# Side-chain substitutions in a minibinder against an MXAN-0049 domain protein

The site on this target, an immunity MXAN-0049 domain-containing protein from a Clostridiaceae bacterium, interleaves aromatic and aliphatic side chains with acids, bases and loop backbone. A binder had to cover the nonpolar patches without leaving the polar groups between them unpaired. All structures and binding changes were predicted computationally, and none was measured in the laboratory.

Target sequence: MKIYNVGADADEYNFFELVNEEDWDLKSFDGTKLAELWKAFNIKCARSKKYPLGDIAYITPVHPLINSGVVEIFKDIFNNKVELLPVLYSEPYYFINVINIIDALDMEKSEFKRYSSGKIMYCTKYVFKENIVGNNSIFKTPQFPTAEILVTEEFVKRVEENDLKGFVFEELWDSEK

Starting binder, 68 residues: MSLLSDSTLEAIINIAFPYLETDGRRKVKGEAEVRFLKRLSPENKERAIALVKENGDEEIVERFKKLL

Structure prediction before any mutation:
Amino acid sequence: MKIYNVGADADEYNFFELVNEEDWDLKSFDGTKLAELWKAFNIKCARSKKYPLGDIAYITPVHPLINSGVVEIFKDIFNNKVELLPVLYSEPYYFINVINIIDALDMEKSEFKRYSSGKIMYCTKYVFKENIVGNNSIFKTPQFPTAEILVTEEFVKRVEENDLKGFVFEELWDSEK
Amino acid sequence: MSLLSDSTLEAIINIAFPYLETDGRRKVKGEAEVRFLKRLSPENKERAIALVKENGDEEIVERFKKLL
């Protein structure tokens, strides 16, 4: 089993910004449900038109958005795992709010860098509990709910098979190594 | 860009730190977060420094300031 961190390429691809700064009341995407009270707001591309917009793009590095093509391709994987929060743009894009919080990080075998306060800064070695991950192809852990969107190899293969643009994957753990 | 939530800003900061510790050799994780932090307004940079000061010692704070 392989676990990856997923993000959006903001080097070769465009990314988003707010049209109105007043709309920057974005709550943290920390696994809490936001859809019931969500109100779409206007966004725009932050870079020149020379930069293509990917099938995934972000407004901040921890607030990724996907287009309707990605939504359709991952409809089964996203069901009851992700909230798709609409924005106002010339094409349909949605924030990915991962609500599937799974305690799959092995805190005994994983290694961490800590602040002097003792608070975890970041994980230096990821080890996951394969039996707890199970068939969950997209999830977050309770240790890093605002940051890391975690995906399995099934997710990565589907991005590749559909030639989706703008995705960035980092392999965090391989259970066979 | 306006005010980010403290938890959002903290998450971005914490993802960026591995990039500093690898002297930029790890080009996948942290690089986008570092670039985002560099584009922050002066006001949001001060907020970011304050969040690091809450938990880090003077060495970590100074290392973070050099990042910005």
């Amino acid at each position: 089993m392989k676990i990856y961190n997923v993000g959006a390429d903001a080097d070769e691809y465009n990314f988003f910004e707010l049209v109105n700064e007043e709309d920057w009341d974005l709550k943290s995407f920390d696994g809490t449900k936001l859809a019931e009270l969500w109100k779409a707001f206007n966004i725009k591309c932050a870079r020149s038109k020379k930069y293509p917009l990917g099938d995934i793009a972000y407004i901040t590095p921890v607030h990724p958005l996907i287009n309707s093509g990605v939504v359709e391709i991952f409809k089964d994987i996203f069901n009851n795992k992700v909230e798709l929060l609409p924005v106002l743009y010339s094409e349909p894009y949605y924030f990915i709010n991962v609500i599937n919080i799974i305690d799959a990080l092995d805190m005994e075998k994983s290694e961490f860098k800590r602040y002097s306060s003792g608070k975890i800064m970041y994980c230096t070695k990821y080890v996951f509990k394969e039996n707890i991950v199970g068939n969950n192809s997209i999830f977050k852990t309770p240790q890093f709910p605002t940051a890391e969107i975690l995906v399995t190899e099934e997710f990565v293969k589907r991005v590749e098979e559909n030639d989706l643009k703008g995705f960035v994957f980092e392999e965090l753990w391989d259970s066979e190594k | 860009m306006s005010l980010l939530s403290d938890s959002t800003l903290e998450a971005i900061i914490n993802i960026a730190f591995p990039y500093l510790e690898t002297d930029g050799r790890r080009k996948v994780k942290g690089e986008a977060e570092v670039r985002f932090l560099k584009r922050l307004s002066p006001e949001n940079k001060e907020r970011a420094i304050a969040l690091v000061k809450e938990n880090g010692d003077e060495e970590i704070v100074e290392r973070f300031k050099k990042l910005l």

Every substitution was in the binder. Each variant was built on, and compared with, the running best, initially the starting design.

## I15V/F36W/R39Y

Once I15V/F36W/R39Y was introduced, the binder became a weaker one by prediction. In helix 1, the shorter V15 only grazed target A147, against which isoleucine had packed. In helix 2, W36 retained target T60 and P61, reached F15 and hydrogen-bonded to the I59 backbone, while Y39 replaced arginine against target F15. Binder N55 also lost some packing. The added aromatic bulk may have shifted the fit, but the substitutions could not be separated, and the variant was dropped.

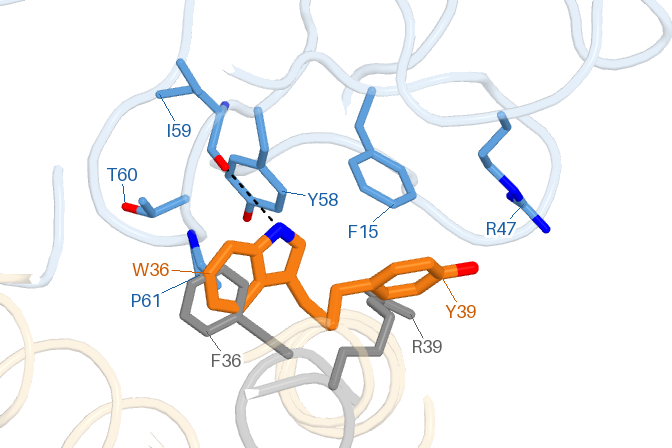
F36W/R39Y near target F15, I59, T60 and P61, with old side chains gray, new ones orange and target residues blue. The close-ups each come from a single predicted structure, whose polar contacts are dashed; the description keeps to bonds found in a majority of the models.

## P18L

Where P18L was made, predicted affinity climbed. Both residues packed from helix 1 against target Y122, but leucine offers the ring a longer, adaptable hydrocarbon surface and restores the backbone NH that proline lacks. Either property may have helped. Contacts also shifted elsewhere: binder R35 gained a hydrogen bond to the target A10 backbone, while binder F17 left target Y115 and Y122. This variant became the running best.

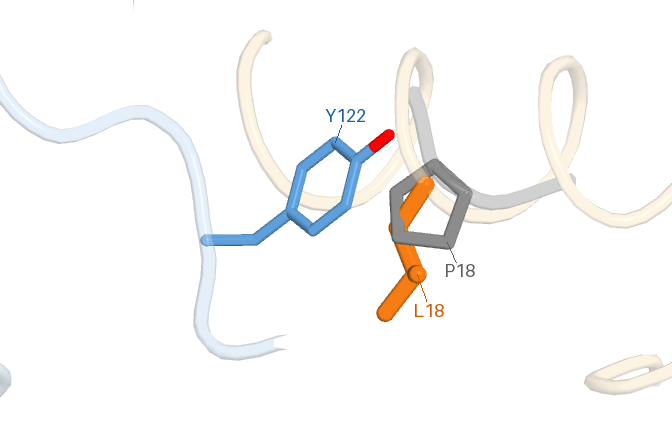
P18L beside target Y122.

## S7A

Per the model, S7A probably did not alter affinity. Removing the hydroxyl from this helix 1 residue eliminated its hydrogen bond to target S28, leaving alanine in marginal contact with S28 and T146. The bond appeared dispensable, perhaps because water could replace it. The running best was unchanged.

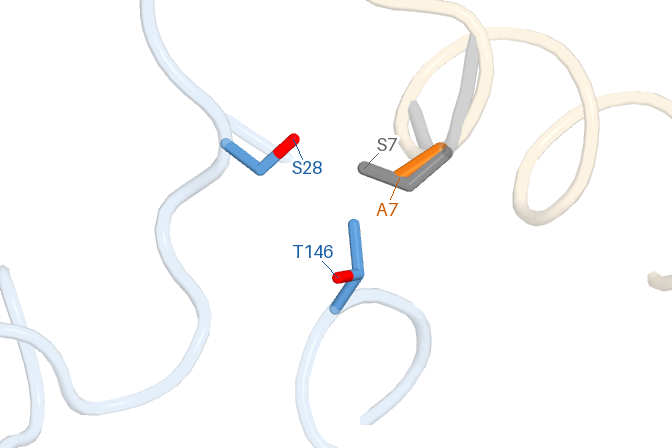
S7A near target S28 and T146.

## E10D

With E10D introduced, the binder was predicted to be neither tighter nor weaker. The shorter acid in helix 1 still formed the salt bridge with target K119, whose flexible side chain presumably accommodated either length. E10 was retained.

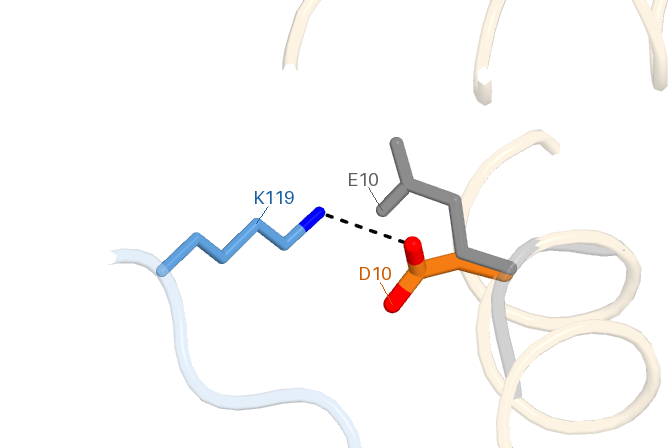
E10D beside target K119.

## F17Y/R35L/F36L

Where F17Y/R35L/F36L was made, modelled affinity fell sharply. Y17 packed on target M121 as phenylalanine had. In helix 2, L35 exchanged a salt bridge with target D11 and a hydrogen bond to the A10 backbone for packing on A10 and F15. L36 kept target P61 but left T60 for F15 and Y58. Binder I12 and I15 also lost target V62 and A147, respectively, suggesting a rearranged nonpolar center. No single substitution could be blamed, and none was kept.

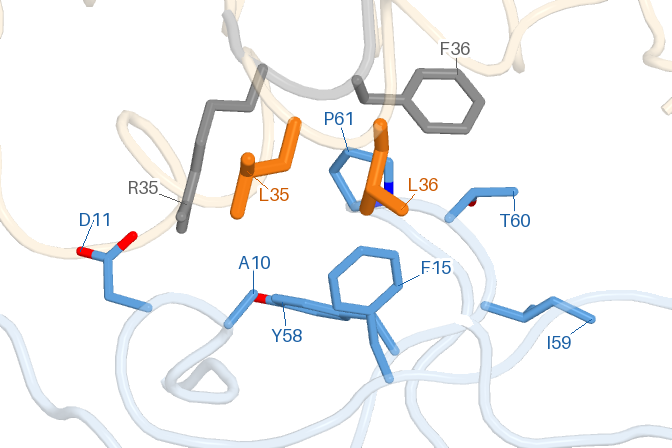
R35L/F36L near target A10, D11, F15, Y58, T60 and P61.

## L3F

The model indicated that L3F probably left affinity unchanged. In the binder's N-terminal loop, leucine had packed on target L18 and E21. Phenylalanine packed on target L18 and W24, and its backbone hydrogen-bonded to W24. A mobile terminus may gain little from such contacts, and L3 was retained.

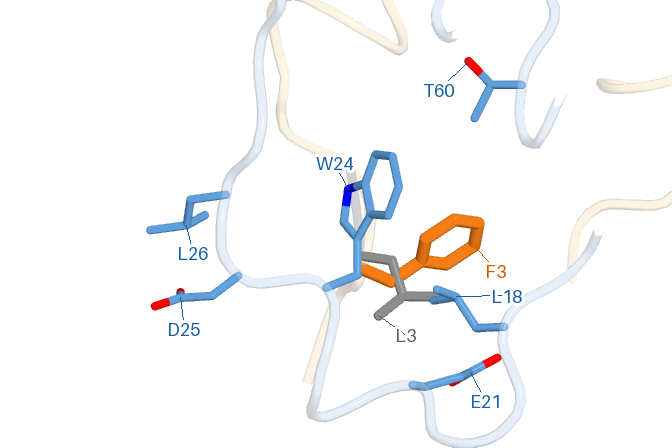
L3F near target L18, E21 and W24.

## E31K/E33I/R39N

Once E31K/E33I/R39N was introduced in helix 2, the binder became tighter in the prediction. E31 had made no stable contact, whereas K31 packed against target D11, placing a positive charge near that acid, although no salt bridge was seen. I33 replaced glutamate against target P61, a better chemical match for the nonpolar ring. N39 gave up arginine's packing on target F15. Charge complementarity and hydrophobic matching were both plausible causes, but neither was isolated. All three substitutions joined P18L in the running best.

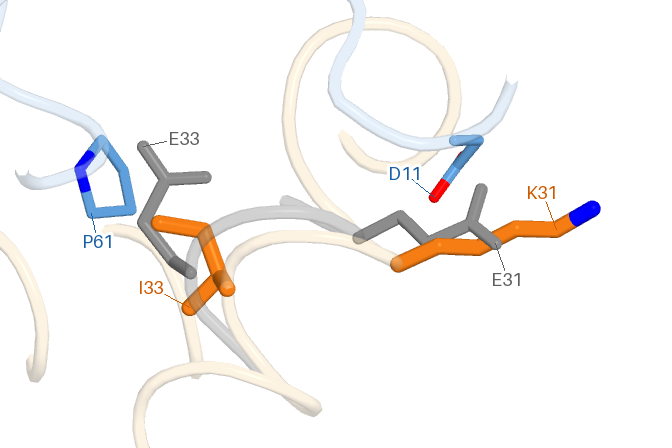
E31K/E33I beside target D11 and P61.

## E21L

Where E21L was made, computed affinity was preserved. This helix 1 position traded a hydrogen bond to target Y122 for packing on target M121, while binder I60 lost its own contact with M121. The changes may have offset one another. E21 stayed in the binder.

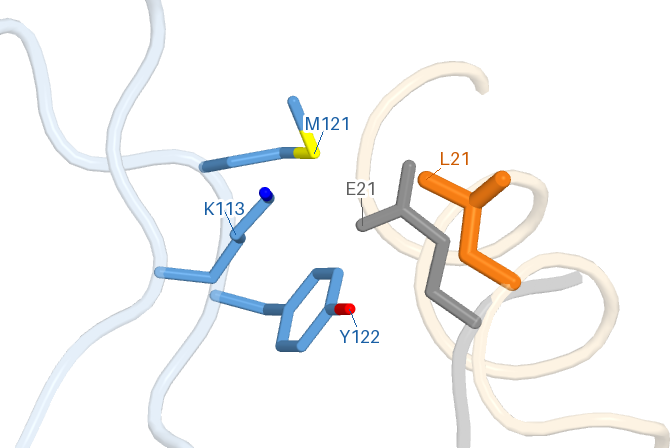
E21L near target K113, M121 and Y122.

## N55D/I60N/K65E

Per the model, N55D/I60N/K65E probably had no net effect on affinity. D55, in helix 3, kept asparagine's hydrogen bonds to target S116 and S117 and added a salt bridge with K119. In helix 4, N60 lost isoleucine's packing on target M121, and position 65 made no lasting contact with either charge. The binder's R35 also lost its salt bridge with target D11. Gains and losses may have cancelled, and the running best stood.

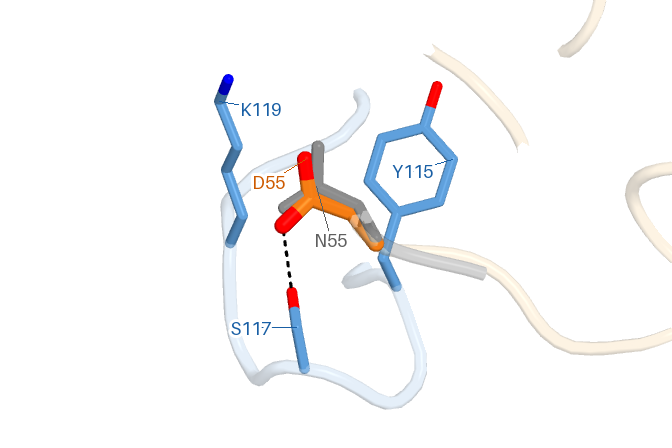
N55D near target Y115, S117 and K119.

## G56Y

After G56Y was introduced, the binder was predicted to be much weaker. Glycine, in the loop following helix 3, had only brushed target Y115 and S116. Tyrosine packed on Y115, but neighboring binder N55 lost its backbone-to-backbone hydrogen bond with target S117 and its packing on K119. Glycine permits backbone angles and close approaches that larger residues do not, so the ring probably disturbed the pairing with this target loop. G56 was retained.

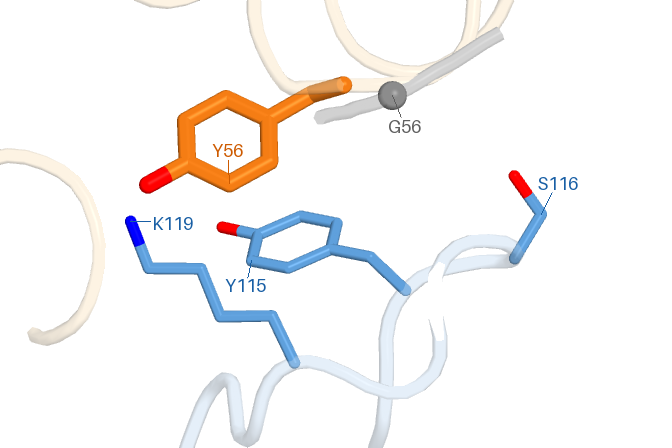
G56Y near target Y115, S116 and K119.

## N55D

Where N55D was made alone, predicted affinity held steady. Aspartate again preserved the hydrogen bonds to target S116 and S117 and the packing on Y115, and formed a salt bridge with K119. That lysine already paired with binder E10, and an additional ion pair may scarcely have repaid its desolvation cost. The substitution was not adopted.

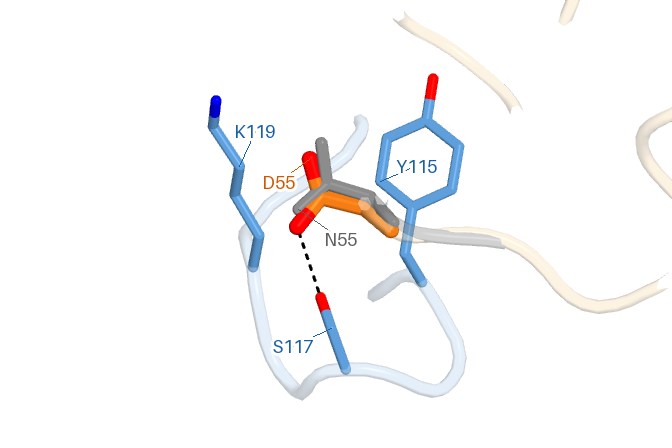
N55D alone near target Y115, S117 and K119.

## A11K/F17L/A32G

According to the model, A11K/F17L/A32G probably lowered affinity. In helix 1, K11 occupied alanine's place against target T146 and A147, and binder I15 lost contact with A147. L17 kept target M121 and added Y115. In helix 2, G32 replaced packing on target Y58 with a backbone hydrogen bond to it. Crowding by lysine or helix destabilization by glycine could have contributed, although neither was tested alone. The variant was dropped.

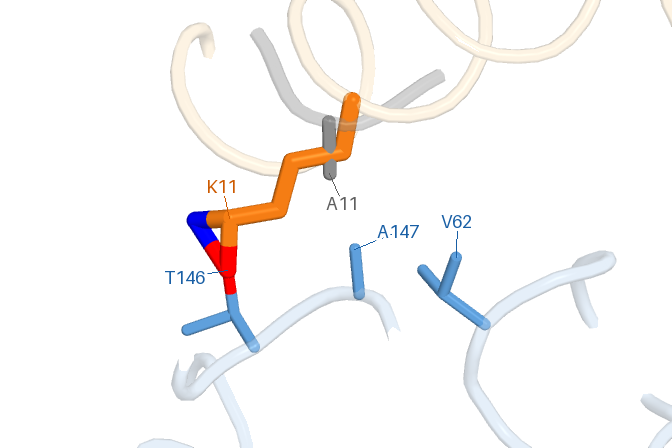
A11K near target V62, T146 and A147.

## L3M/F17L/E21S

Once L3M/F17L/E21S was introduced, the modelled binder was neither tighter nor weaker. M3, like the leucine it replaced, made only glancing contact with target W24. S21 preserved the hydrogen bond to target Y122, and L17 again packed on target Y115 and M121. The tolerance of F17L here suggested that A11K or A32G accounted for the preceding loss, although the accompanying substitutions differed. The running best remained.

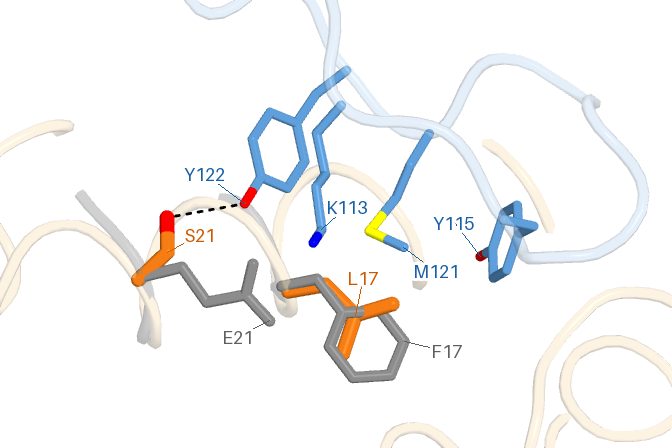
F17L/E21S near target K113, Y115, M121 and Y122.

## I15M

Where I15M was made, expected affinity was maintained. Methionine lay only loosely against target P61, V62 and A147, whereas isoleucine had packed on A147. Valine had loosened the same contact in the first variant, so this result suggested that the looser packing alone did not explain that variant's decline. I15 was kept.

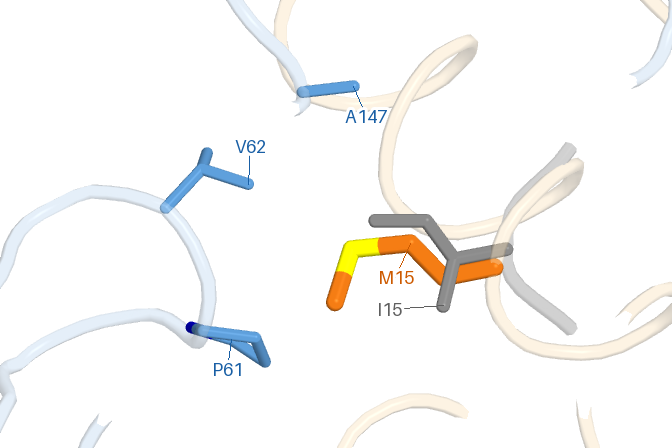
I15M near target P61, V62 and A147.

## R35N

Per the model, R35N probably left affinity as it was. Asparagine had no persistent target contact, forfeiting the salt bridge with D11 and the hydrogen bond to the A10 backbone. It also removed a positive charge near target R47, which may have compensated. Losing arginine's bonds therefore seemed insufficient to explain the large drop with F17Y/R35L/F36L. R35 was retained.

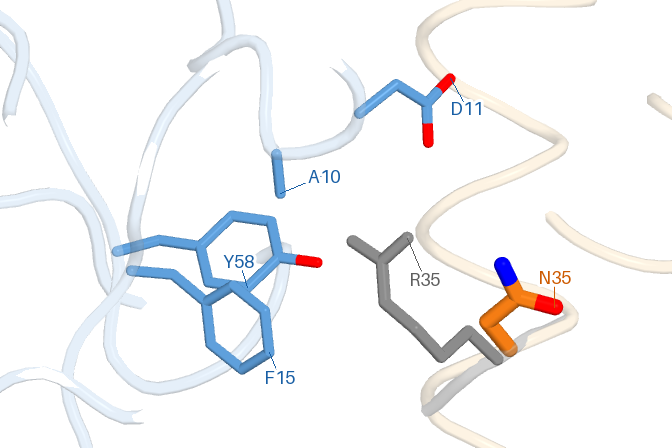
R35N near target A10, D11, F15 and Y58.

## S7N/K27L/I33T

With S7N/K27L/I33T introduced, the binder was computed to be neither tighter nor weaker. N7 hydrogen-bonded to target D30 in place of S28. Position 27, in helix 2, had no regular target contact before or after. T33 still packed on target P61, suggesting that a smaller β-branched residue could serve there. The variant was not carried forward.

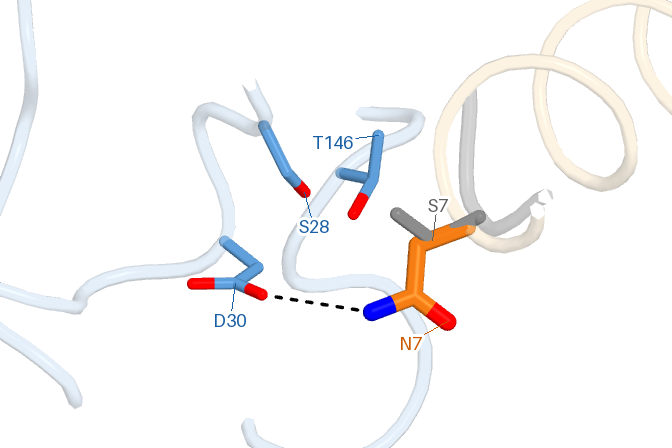
S7N near target S28, D30 and T146.

## Interface requirements

The best design overall was P18L/E31K/E33I/R39N, which had a confidently modelled interface and was predicted to bind far better than the starting design.

Final sequence: MSLLSDSTLEAIINIAFLYLETDGRRKVKGKAIVRFLKNLSPENKERAIALVKENGDEEIVERFKKLL

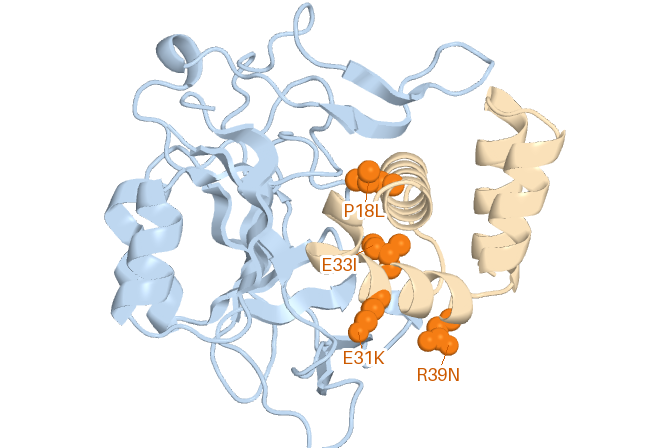
The final complex, with the target pale blue, the binder pale orange and side chains differing from the start as orange spheres.

The predictions favored a closely fitted, largely nonpolar center. In helix 1, binder A11 and I15 lay against the target T146–A147 loop, I12 against V62 and F17 against M121, while N14 hydrogen-bonded to Y115 and the M121 backbone. Leucine in place of proline at binder position 18, facing target Y122, gave the only improvement traced to a single substitution. In helix 2, the favored arrangement placed A32 on target Y58, F36 on T60 and P61, an uncharged β-branched residue at position 33 on P61, and lysine at position 31 beside D11, although their individual contributions remained unresolved.

At the target Y115–K119 loop, the predictions favored asparagine or aspartate at binder position 55, followed by glycine to preserve the backbone pairing. Binder positions 3, 7, 10, 15, 21 and 35 each accepted an alternative side chain, and an added salt bridge brought no predicted gain. The clearest change to avoid was a bulky residue at position 56. Replacing F36, enlarging A11 or removing the A32 methyl also warranted caution, since each occurred only in combinations predicted to weaken binding.